A tryptophan sits on a loop of the target, flanked by a phenylalanine and a proline, offering a broad, oily surface to a partner. The target is a bacterial lipocalin/cytosolic fatty-acid binding domain-containing protein, and the binder is a 78-residue miniprotein.

Target sequence: MKKLILGLYLSLFSLGCASMDYTHTVSEVELDRFMKKWYVIAGRLTFMEKGCHNAVEDYTWNEKKQRIDIDFYFNKDSFDGKIKKIPQKAWIKNKTTNAHWKVSPFWPLKFDYLVVALADDYSWTAIGVPNQKYLWIMADHWEMDDEKLSEIIEEIKLKGYNVNEVNRVPQKW

Starting binder: DSEEEKEKMAEYIKDALKKHDDPDVSKVMRSLLKIVEEGEPEDEDATFDVDDASLSKEAQEVVIEVAESLFKWLVNKD

Folding the sequences together gives this model.
Amino acid sequence: MKKLILGLYLSLFSLGCASMDYTHTVSEVELDRFMKKWYVIAGRLTFMEKGCHNAVEDYTWNEKKQRIDIDFYFNKDSFDGKIKKIPQKAWIKNKTTNAHWKVSPFWPLKFDYLVVALADDYSWTAIGVPNQKYLWIMADHWEMDDEKLSEIIEEIKLKGYNVNEVNRVPQKW
Amino acid sequence: DSEEEKEKMAEYIKDALKKHDDPDVSKVMRSLLKIVEEGEPEDEDATFDVDDASLSKEAQEVVIEVAESLFKWLVNKD
Repeated sequence: MKKLILGLYLSLFSLGCASMDYTHTVSEVELDRFMKKWYVIAGRLTFMEKGCHNAVEDYTWNEKKQRIDIDFYFNKDSFDGKIKKIPQKAWIKNKTTNAHWKVSPFWPLKFDYLVVALADDYSWTAIGVPNQKYLWIMADHWEMDDEKLSEIIEEIKLKGYNVNEVNRVPQKW
Repeated sequence: DSEEEKEKMAEYIKDALKKHDDPDVSKVMRSLLKIVEEGEPEDEDATFDVDDASLSKEAQEVVIEVAESLFKWLVNKD
């Protein structure tokens, strides 16, 4: 308990304004353009063990359930590792923007999911949470050079989101 | 050895349950323990908003910590 909480929250508290939630999102997400396969390029994903390879978030709109079905999968420990699949569910919280979701990785929990940044052509996106503990940088193609990734990280930082300790997720397809 | 990991995860949740007397935390911990022992219920709606403004920051931290540990366990189990 204390070890996990201390490590994660000390990173956030080192920013000096630990009690304020991040609430900013892009002003609009066209859901049909956003419902696709996203390769996880980089992030702060402390809930995932090191050795996560080829992480993908594949979003599908479920018309019957009026929700987003998330097919989250990766190879464990290496590109040839066992494929792990963790289906998740999400619901649109802010229907004006479509940029604020509630995501359930498993029953009964749900968490805020914030579209912090999104490329005009929908080629990449940055996802955050109110306490800024996590960050996902995702793209519609699995290759992204360091210069492009640095530009994206700088854009996220300019939006006031914590970009410390961002690491690449290995991608090879 | 997967039965050993299951027992370790269950005991971790039981320990969190003993250490925290917040009713919202206790209710969530019992639900998470049920997942470990019995698996996720079929087709049930998510009912606990970890980011609810009415939760104390301490309660939120505890739920997040246990949720991360449970997620790692779910990812690694057979």

That tryptophan is the target's Trp107. The binder starts with its second and third helices against this region, while the long loop between them hydrogen-bonds to the backbone of the target's Pro108 and Lys110. All structures here are modelled, and every verdict on binding is a prediction drawn from them, not a measurement. Each variant mutates the current lead, initially the starting binder, and is compared with it.

## Variant 1

Problem: In the binder's loop, Pro41 rests on the target's Trp107, while Asp51 touches its Asp112 and Pro130. How do Pro41 to Ala and Asp51 to Glu rate for predicted binding?

Solution: Beneficial, most likely, and this becomes the current lead. Ala41 only grazes the tryptophan, and Glu51 keeps the packing but loses a hydrogen bond. The binder's Met9, Ile35 and Val36 now meet the target's Pro108, suggesting a better seating, though neither mutation can be credited alone.

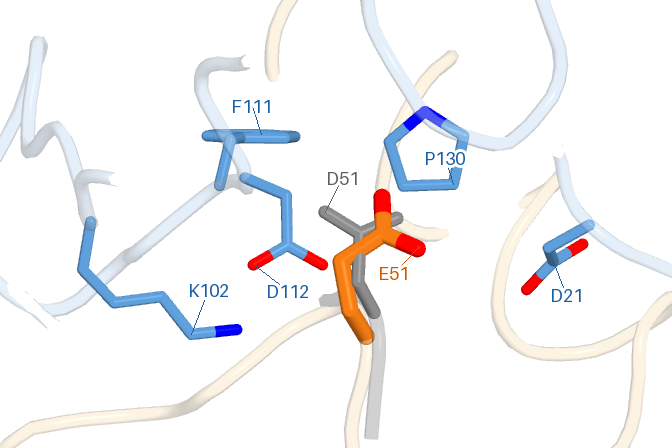
Asp51 to Glu near the target's Phe111, Asp112 and Pro130, with the old side chain gray, the new one orange and target residues blue. Here and below, any dashes link polar atoms that lie close in one sampled model; the text counts only contacts that most of the models share.

## Variant 2

Problem: The binder's Glu5, in helix 1, brushes the target's Phe106; Phe71, in helix 3, lies against its Phe47, Phe72, Ile86 and Phe106. Are Glu5 to Met and Phe71 to Met together neutral?

Solution: Yes, predicted neutral, so the current lead stays. Met5 settles on the target's Phe106, and Met71 keeps the old partners except Phe72. A gain may be offsetting a loss.

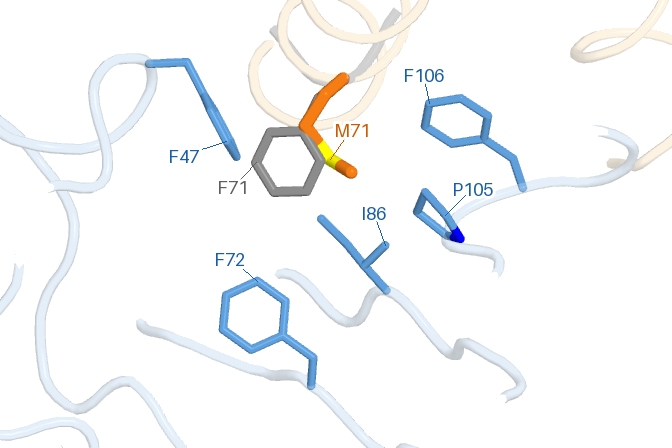
Phe71 to Met among the target's Phe47, Phe72, Ile86 and Phe106.

## Variant 3

Problem: The binder's Val36, in helix 2, leans on the target's Pro108. Is Val36 to Tyr likely to reinforce the interaction?

Solution: No, likely undermined, and it is dropped. Tyr36 adds packing and a hydrogen bond with the target's Trp107, but the binder's Met9 leaves Pro108. The bulky ring may crowd out a useful neighbor.

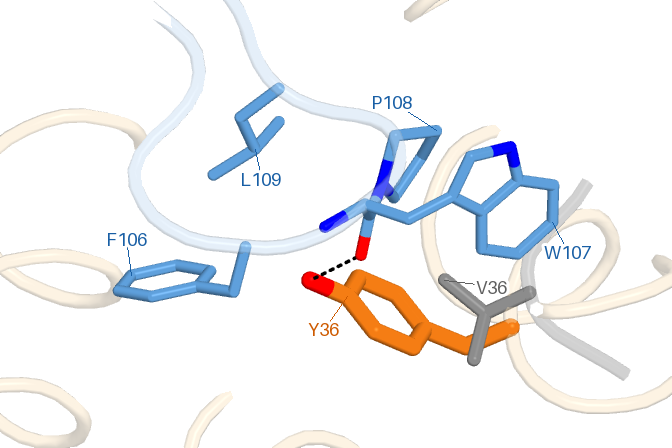
Val36 to Tyr beside the target's Trp107 and Pro108.

## Variant 4

Problem: The binder's loop residue Thr47 touches the target's Lys110, and Ala67, in helix 3, touches its Phe111. Any binding penalty from Thr47 to Glu with Ala67 to Phe?

Solution: Yes, a large predicted penalty, and both are discarded. The model finds no reliable placement for the binder. A ring may not fit where a methyl group sat, but this pair cannot separate the causes.

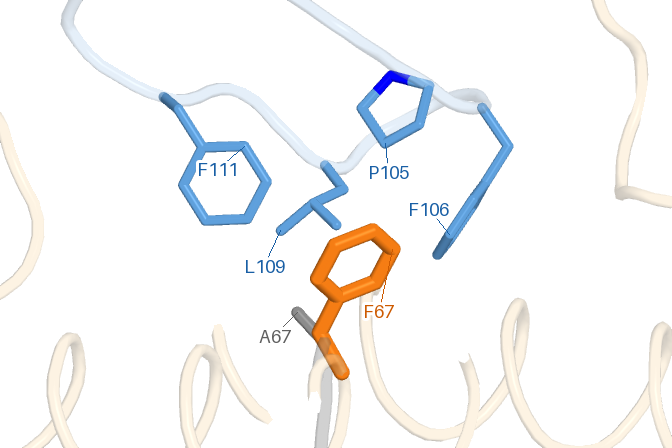
Ala67 to Phe near the target's Phe106, Leu109 and Phe111.

## Variant 5

Problem: Glu44, in the binder's loop, forms a salt bridge with the target's Arg67. Is Glu44 to Ile a gain, a loss or neutral?

Solution: A large predicted loss, so glutamate stays. Ile44 moves onto the target's Trp107, and the binder shifts, pulling its Leu32 off the target's Leu109. The charge pair probably helps position the loop, which a hydrocarbon side chain cannot do in the same way.

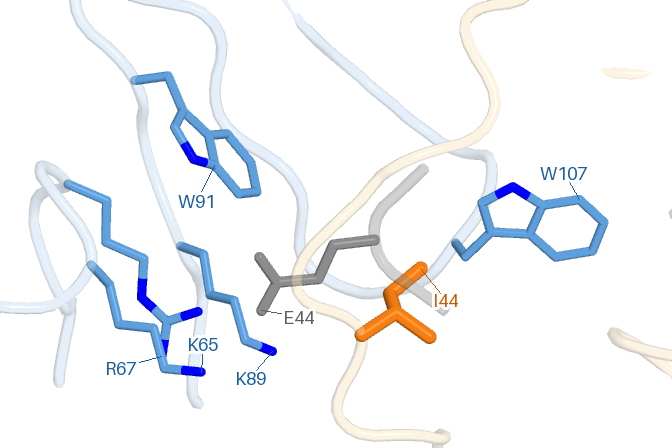
Glu44 to Ile with the target's Arg67, Trp91 and Trp107.

## Variant 6

Problem: The binder's Val75, late in helix 3, contacts the target's Phe74. Is binding lost with Val75 to Ile?

Solution: No, it is predicted to be preserved, and the current lead stands. Ile75 also reaches the target's Met48 and Lys76. This edge seems to have room for extra carbon without rewarding it.

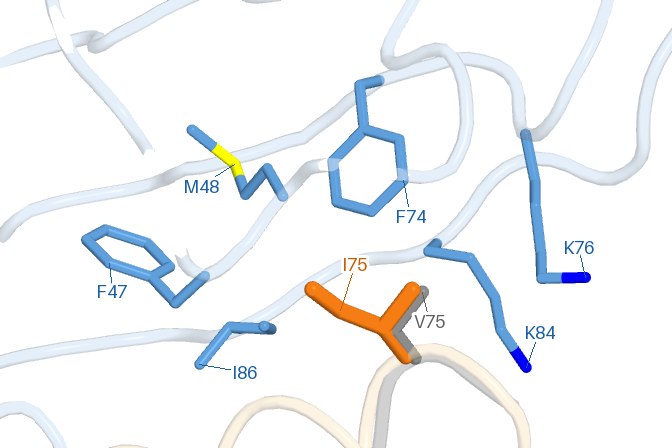
Val75 to Ile near the target's Met48, Phe74 and Lys76.

## Variant 7

Problem: Phe48, in the binder's loop, covers the target's Pro108 and Leu109. Glu68, in helix 3, pairs with its Lys133 and hydrogen-bonds to Tyr134. How do Phe48 to Leu and Glu68 to Asp rate?

Solution: Harmful, most likely, and neither is kept. Asp68 retains its polar partners. Leu48 keeps its backbone hydrogen bonds but no longer packs against the proline. The missing ring is a plausible cause, though the shorter acid may contribute.

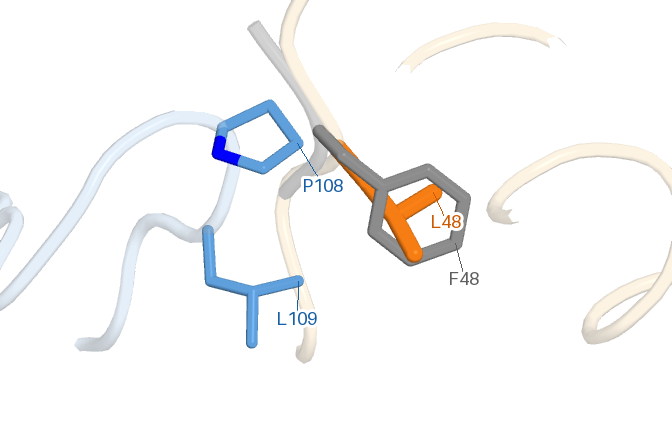
Phe48 to Leu beside the target's Pro108 and Leu109.

## Variant 8

Problem: The binder's Met9 reaches from helix 1 to the target's Phe106 and Pro108. Is Met9 to Val neutral for binding?

Solution: No, it is predicted to be detrimental, so methionine remains. Val9 merely skims the target's Trp107 and Pro108. New salt bridges from the binder's Glu42 do not compensate, suggesting that hydrophobic reach matters here.

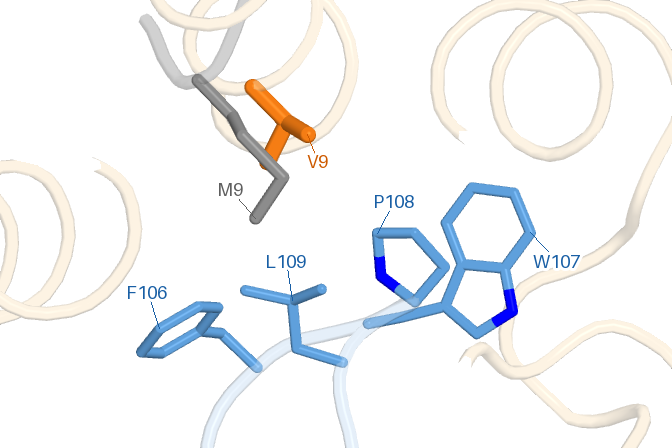
Met9 to Val facing the target's Phe106, Trp107 and Pro108.

## Variant 9

Problem: The binder's Phe48 lies over the target's Pro108 and Leu109, with its backbone bonded to Pro108 and Lys110. Is Phe48 to Met likely to reinforce the interaction?

Solution: No, likely undermined severely, and it is set aside. The binder shifts, the backbone pairing disappears, and the methionine lands on the target's Trp91. As with leucine, hydrophobicity alone seems insufficient; a rigid, flat ring probably seats this segment better.

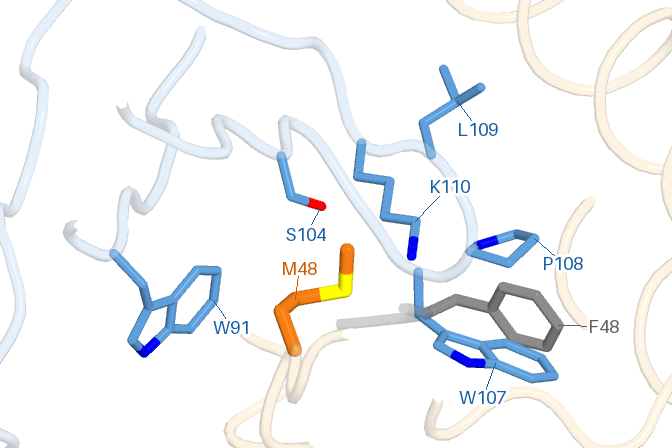
Phe48 to Met near the target's Trp91, Pro108 and Leu109, with the old binder overlaid on the new pose.

## Variant 10

Problem: In the binder's loop, Thr47 touches the target's Lys110, and Glu51 sits against its Asp112 and Pro130. Any penalty from Thr47 to Asp with Glu51 to Arg?

Solution: Yes, a large predicted penalty, and the pair is dropped. Each new charge complements a target neighbor, yet no salt bridge forms at either position. The binder moves, leaving Asp47 hardly in contact and Arg51 without a lasting partner. Either mutation could be responsible.

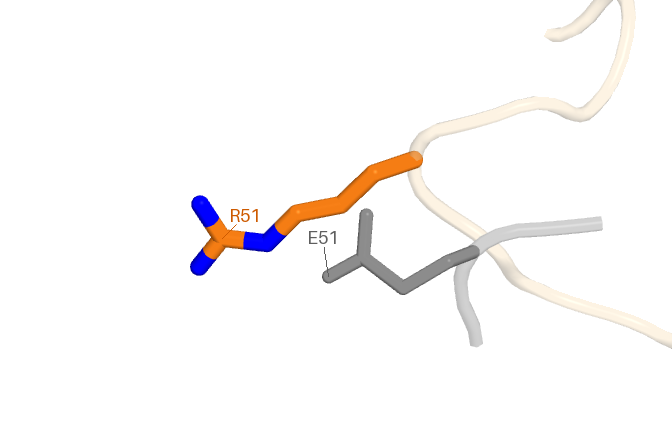
Glu51 to Arg, with the old binder overlaid on the new pose and no target residue near enough to draw.

## Variant 11

Problem: Glu42, in the binder's loop, has no consistent contact with the target. Is Glu42 to Gly a gain, a loss or neutral?

Solution: A predicted gain, and this becomes the current lead. Gly42 just brushes the target's Trp107, and the binder's Val50 adds packing against Lys110. Glycine allows backbone angles that other residues resist, which may help the loop settle.

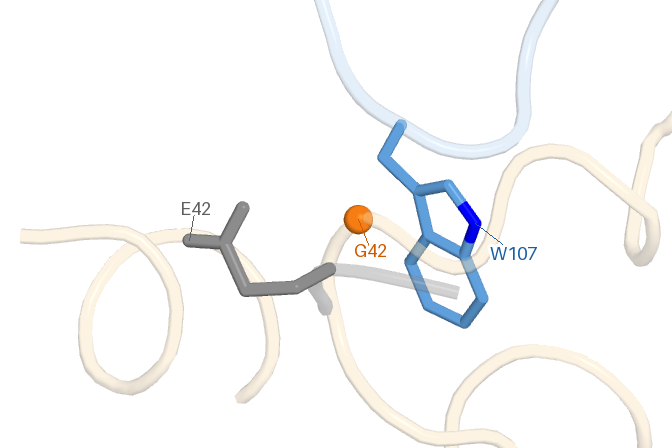
Glu42 to Gly beside the target's Trp107.

## Variant 12

Problem: The binder's Met29, in helix 2, does not engage the target. Is binding lost with Met29 to Leu?

Solution: No, it is predicted to hold, and the current lead is unchanged. Leu29 also stays clear of the target, and one helix-friendly hydrophobic residue presumably substitutes for the other.

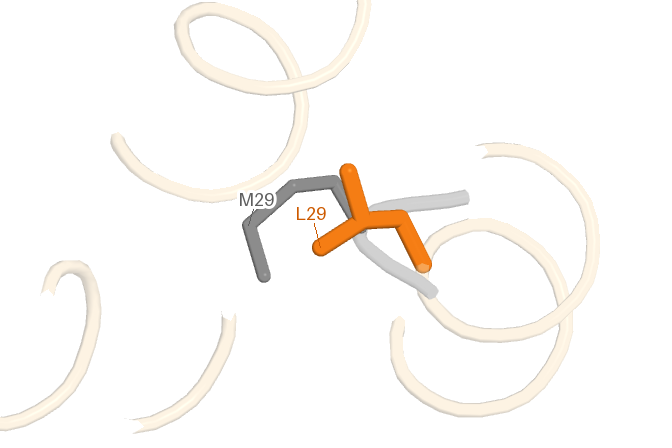
Met29 to Leu, with no target residue near enough to draw.

## Variant 13

Problem: Asp52, in the binder's loop, has no regular target partner. How does Asp52 to Glu rate?

Solution: Very harmful, most likely, so aspartate stays. Glu52 has no partner either, while the binder's Met9 loses the target's Leu109 and Glu51 loses its Phe111. These contacts hardly explain so large a drop; the shorter acid may support the loop's own shape.

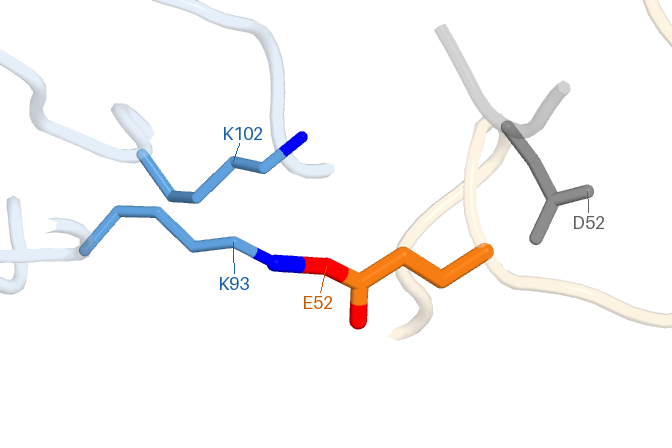
Asp52 to Glu near the target's Lys93 and Lys102.

## Variant 14

Problem: The binder's Tyr12, in helix 1, makes no lasting target contact. Is Tyr12 to Leu neutral?

Solution: Yes, predicted neutral, and it is not carried forward. Leu12 leaves the interface as it was, so the target appears indifferent to this ring.

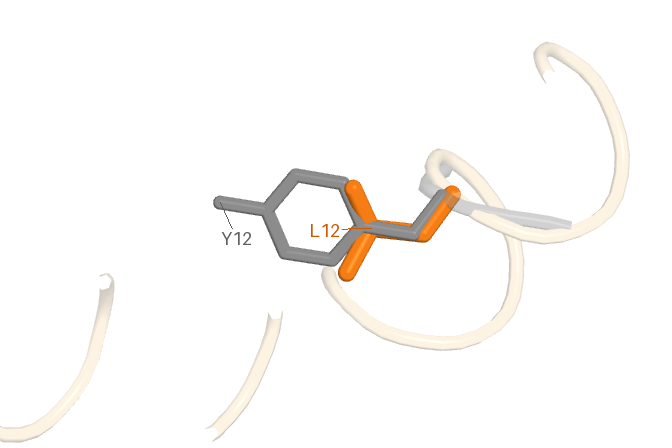
Tyr12 to Leu, with no target residue within drawing range.

## Variant 15

Problem: The binder's Glu61, in helix 3, has no stable target partner. Is Glu61 to Met likely to reinforce the interaction?

Solution: No, likely left as is, and the current lead stands. Met61 finds no partner either. The binder's Glu68 loses its salt bridge to the target's Lys133, hinting that this pair is dispensable.

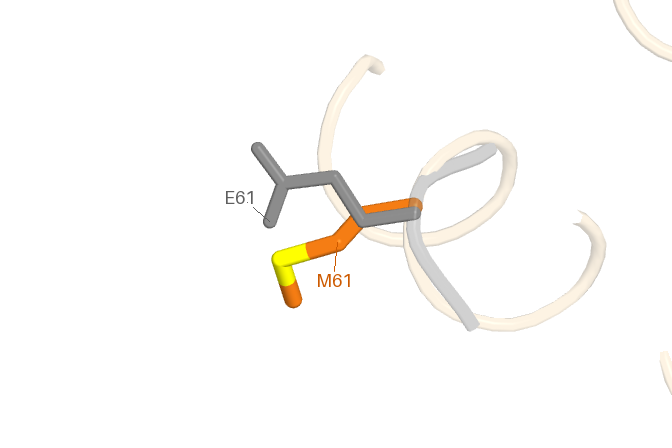
Glu61 to Met, with no target residue close enough to show.

## Variant 16

Problem: Thr47, in the binder's loop, rests against the target's Lys110. Any penalty from Thr47 to Glu on its own?

Solution: Yes, a large predicted penalty, so threonine stays. The binder shifts, and Glu47 only grazes the target's Trp91 and Lys110. An acid here could therefore account for the earlier paired losses, without clearing the accompanying mutations. Branched threonine may favor the extended backbone that pairs with the target.

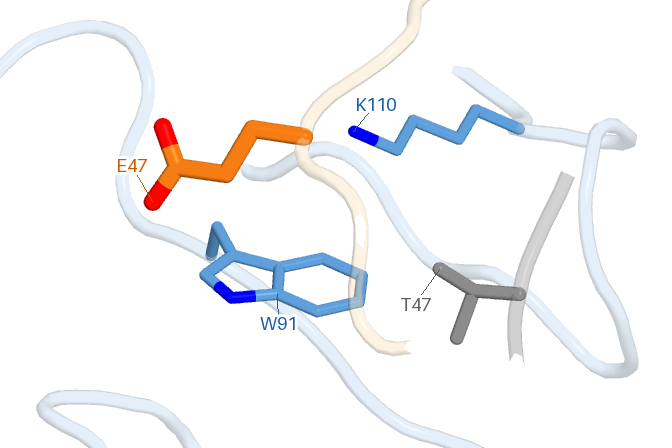
Thr47 to Glu near the target's Trp91 and Lys110, with the old binder overlaid on the new pose.

## Variant 17

Problem: The binder's Leu70, in helix 3, lies against the target's Phe106. Is Leu70 to Gln a gain, a loss or neutral?

Solution: Neutral in the prediction, so the current lead remains. Gln70 still touches the ring, suggesting that a polar side chain of similar size can serve.

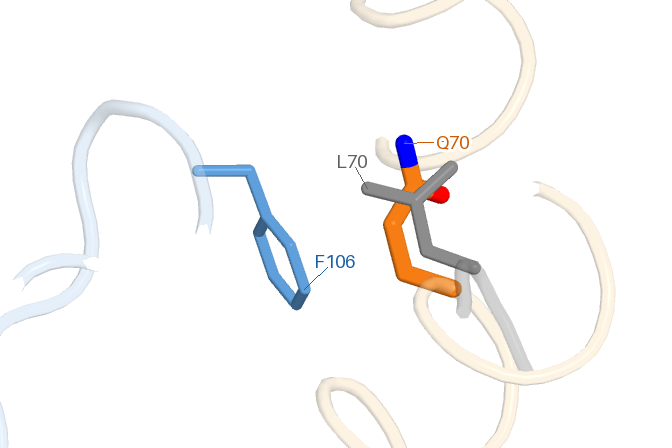
Leu70 to Gln against the target's Phe106.

## Variant 18

Problem: The binder's loop residue Glu40 skims the target's Trp107, and Leu70 contacts its Phe106. Is binding lost with Glu40 to Pro and Leu70 to Tyr?

Solution: Yes, predicted binding declines, and neither is kept. Both positions retain their partners, but the binder's Asp43 loses a hydrogen bond to the target's Trp107, and Glu44 loses its salt bridge to Arg67. Proline may constrain the loop, or tyrosine may be too bulky.

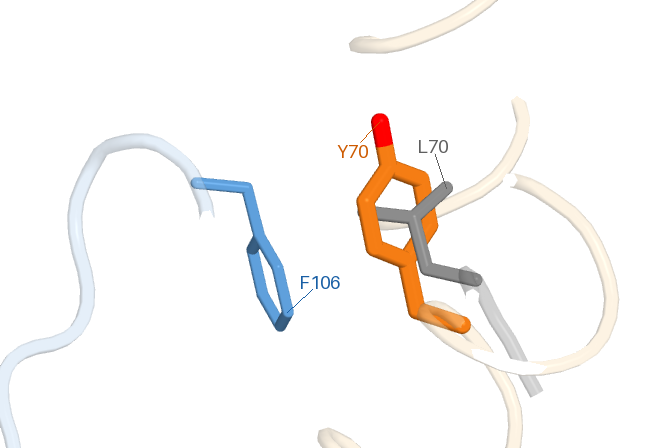
Leu70 to Tyr against the target's Phe106.

## What the target wants

The best design is variant 11, carrying Pro41 to Ala, Glu42 to Gly and Asp51 to Glu. Its modelled interface is confident, and its predicted binding is far better than the starting binder's.

Final binder: DSEEEKEKMAEYIKDALKKHDDPDVSKVMRSLLKIVEEGEAGDEDATFDVEDASLSKEAQEVVIEVAESLFKWLVNKD

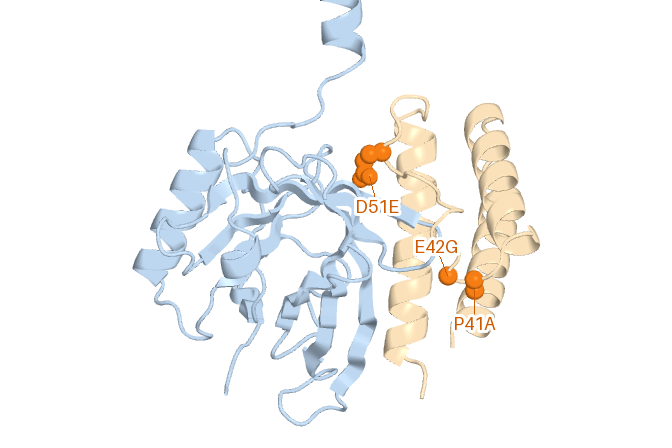
The final complex, with the target pale blue, the binder pale orange and the mutated side chains as orange spheres.

The predictions favor hydrophobic cover for the target's Phe106 through Phe111: a long Met9, a compact Val36 and an aromatic Phe48 on the binder, supported by Leu32, Ile35 and Val50. The backbones of binder residues 48 and 50 pair with the target's, and Phe71 meets a neighboring aromatic patch.

Within the binder's loop, the predictions favor glycine at 42, threonine at 47, aspartate at 52, and glutamate at 44 to meet the target's Arg67. Binder positions 12, 29, 61, 70 and 75 each tolerate a substitution. The predictions argue against an acid at 47, a bulky ring at 36, a short side chain at 9 and losing the ring at 48. A new contact or a complementary charge seems worth little if it unseats the loop.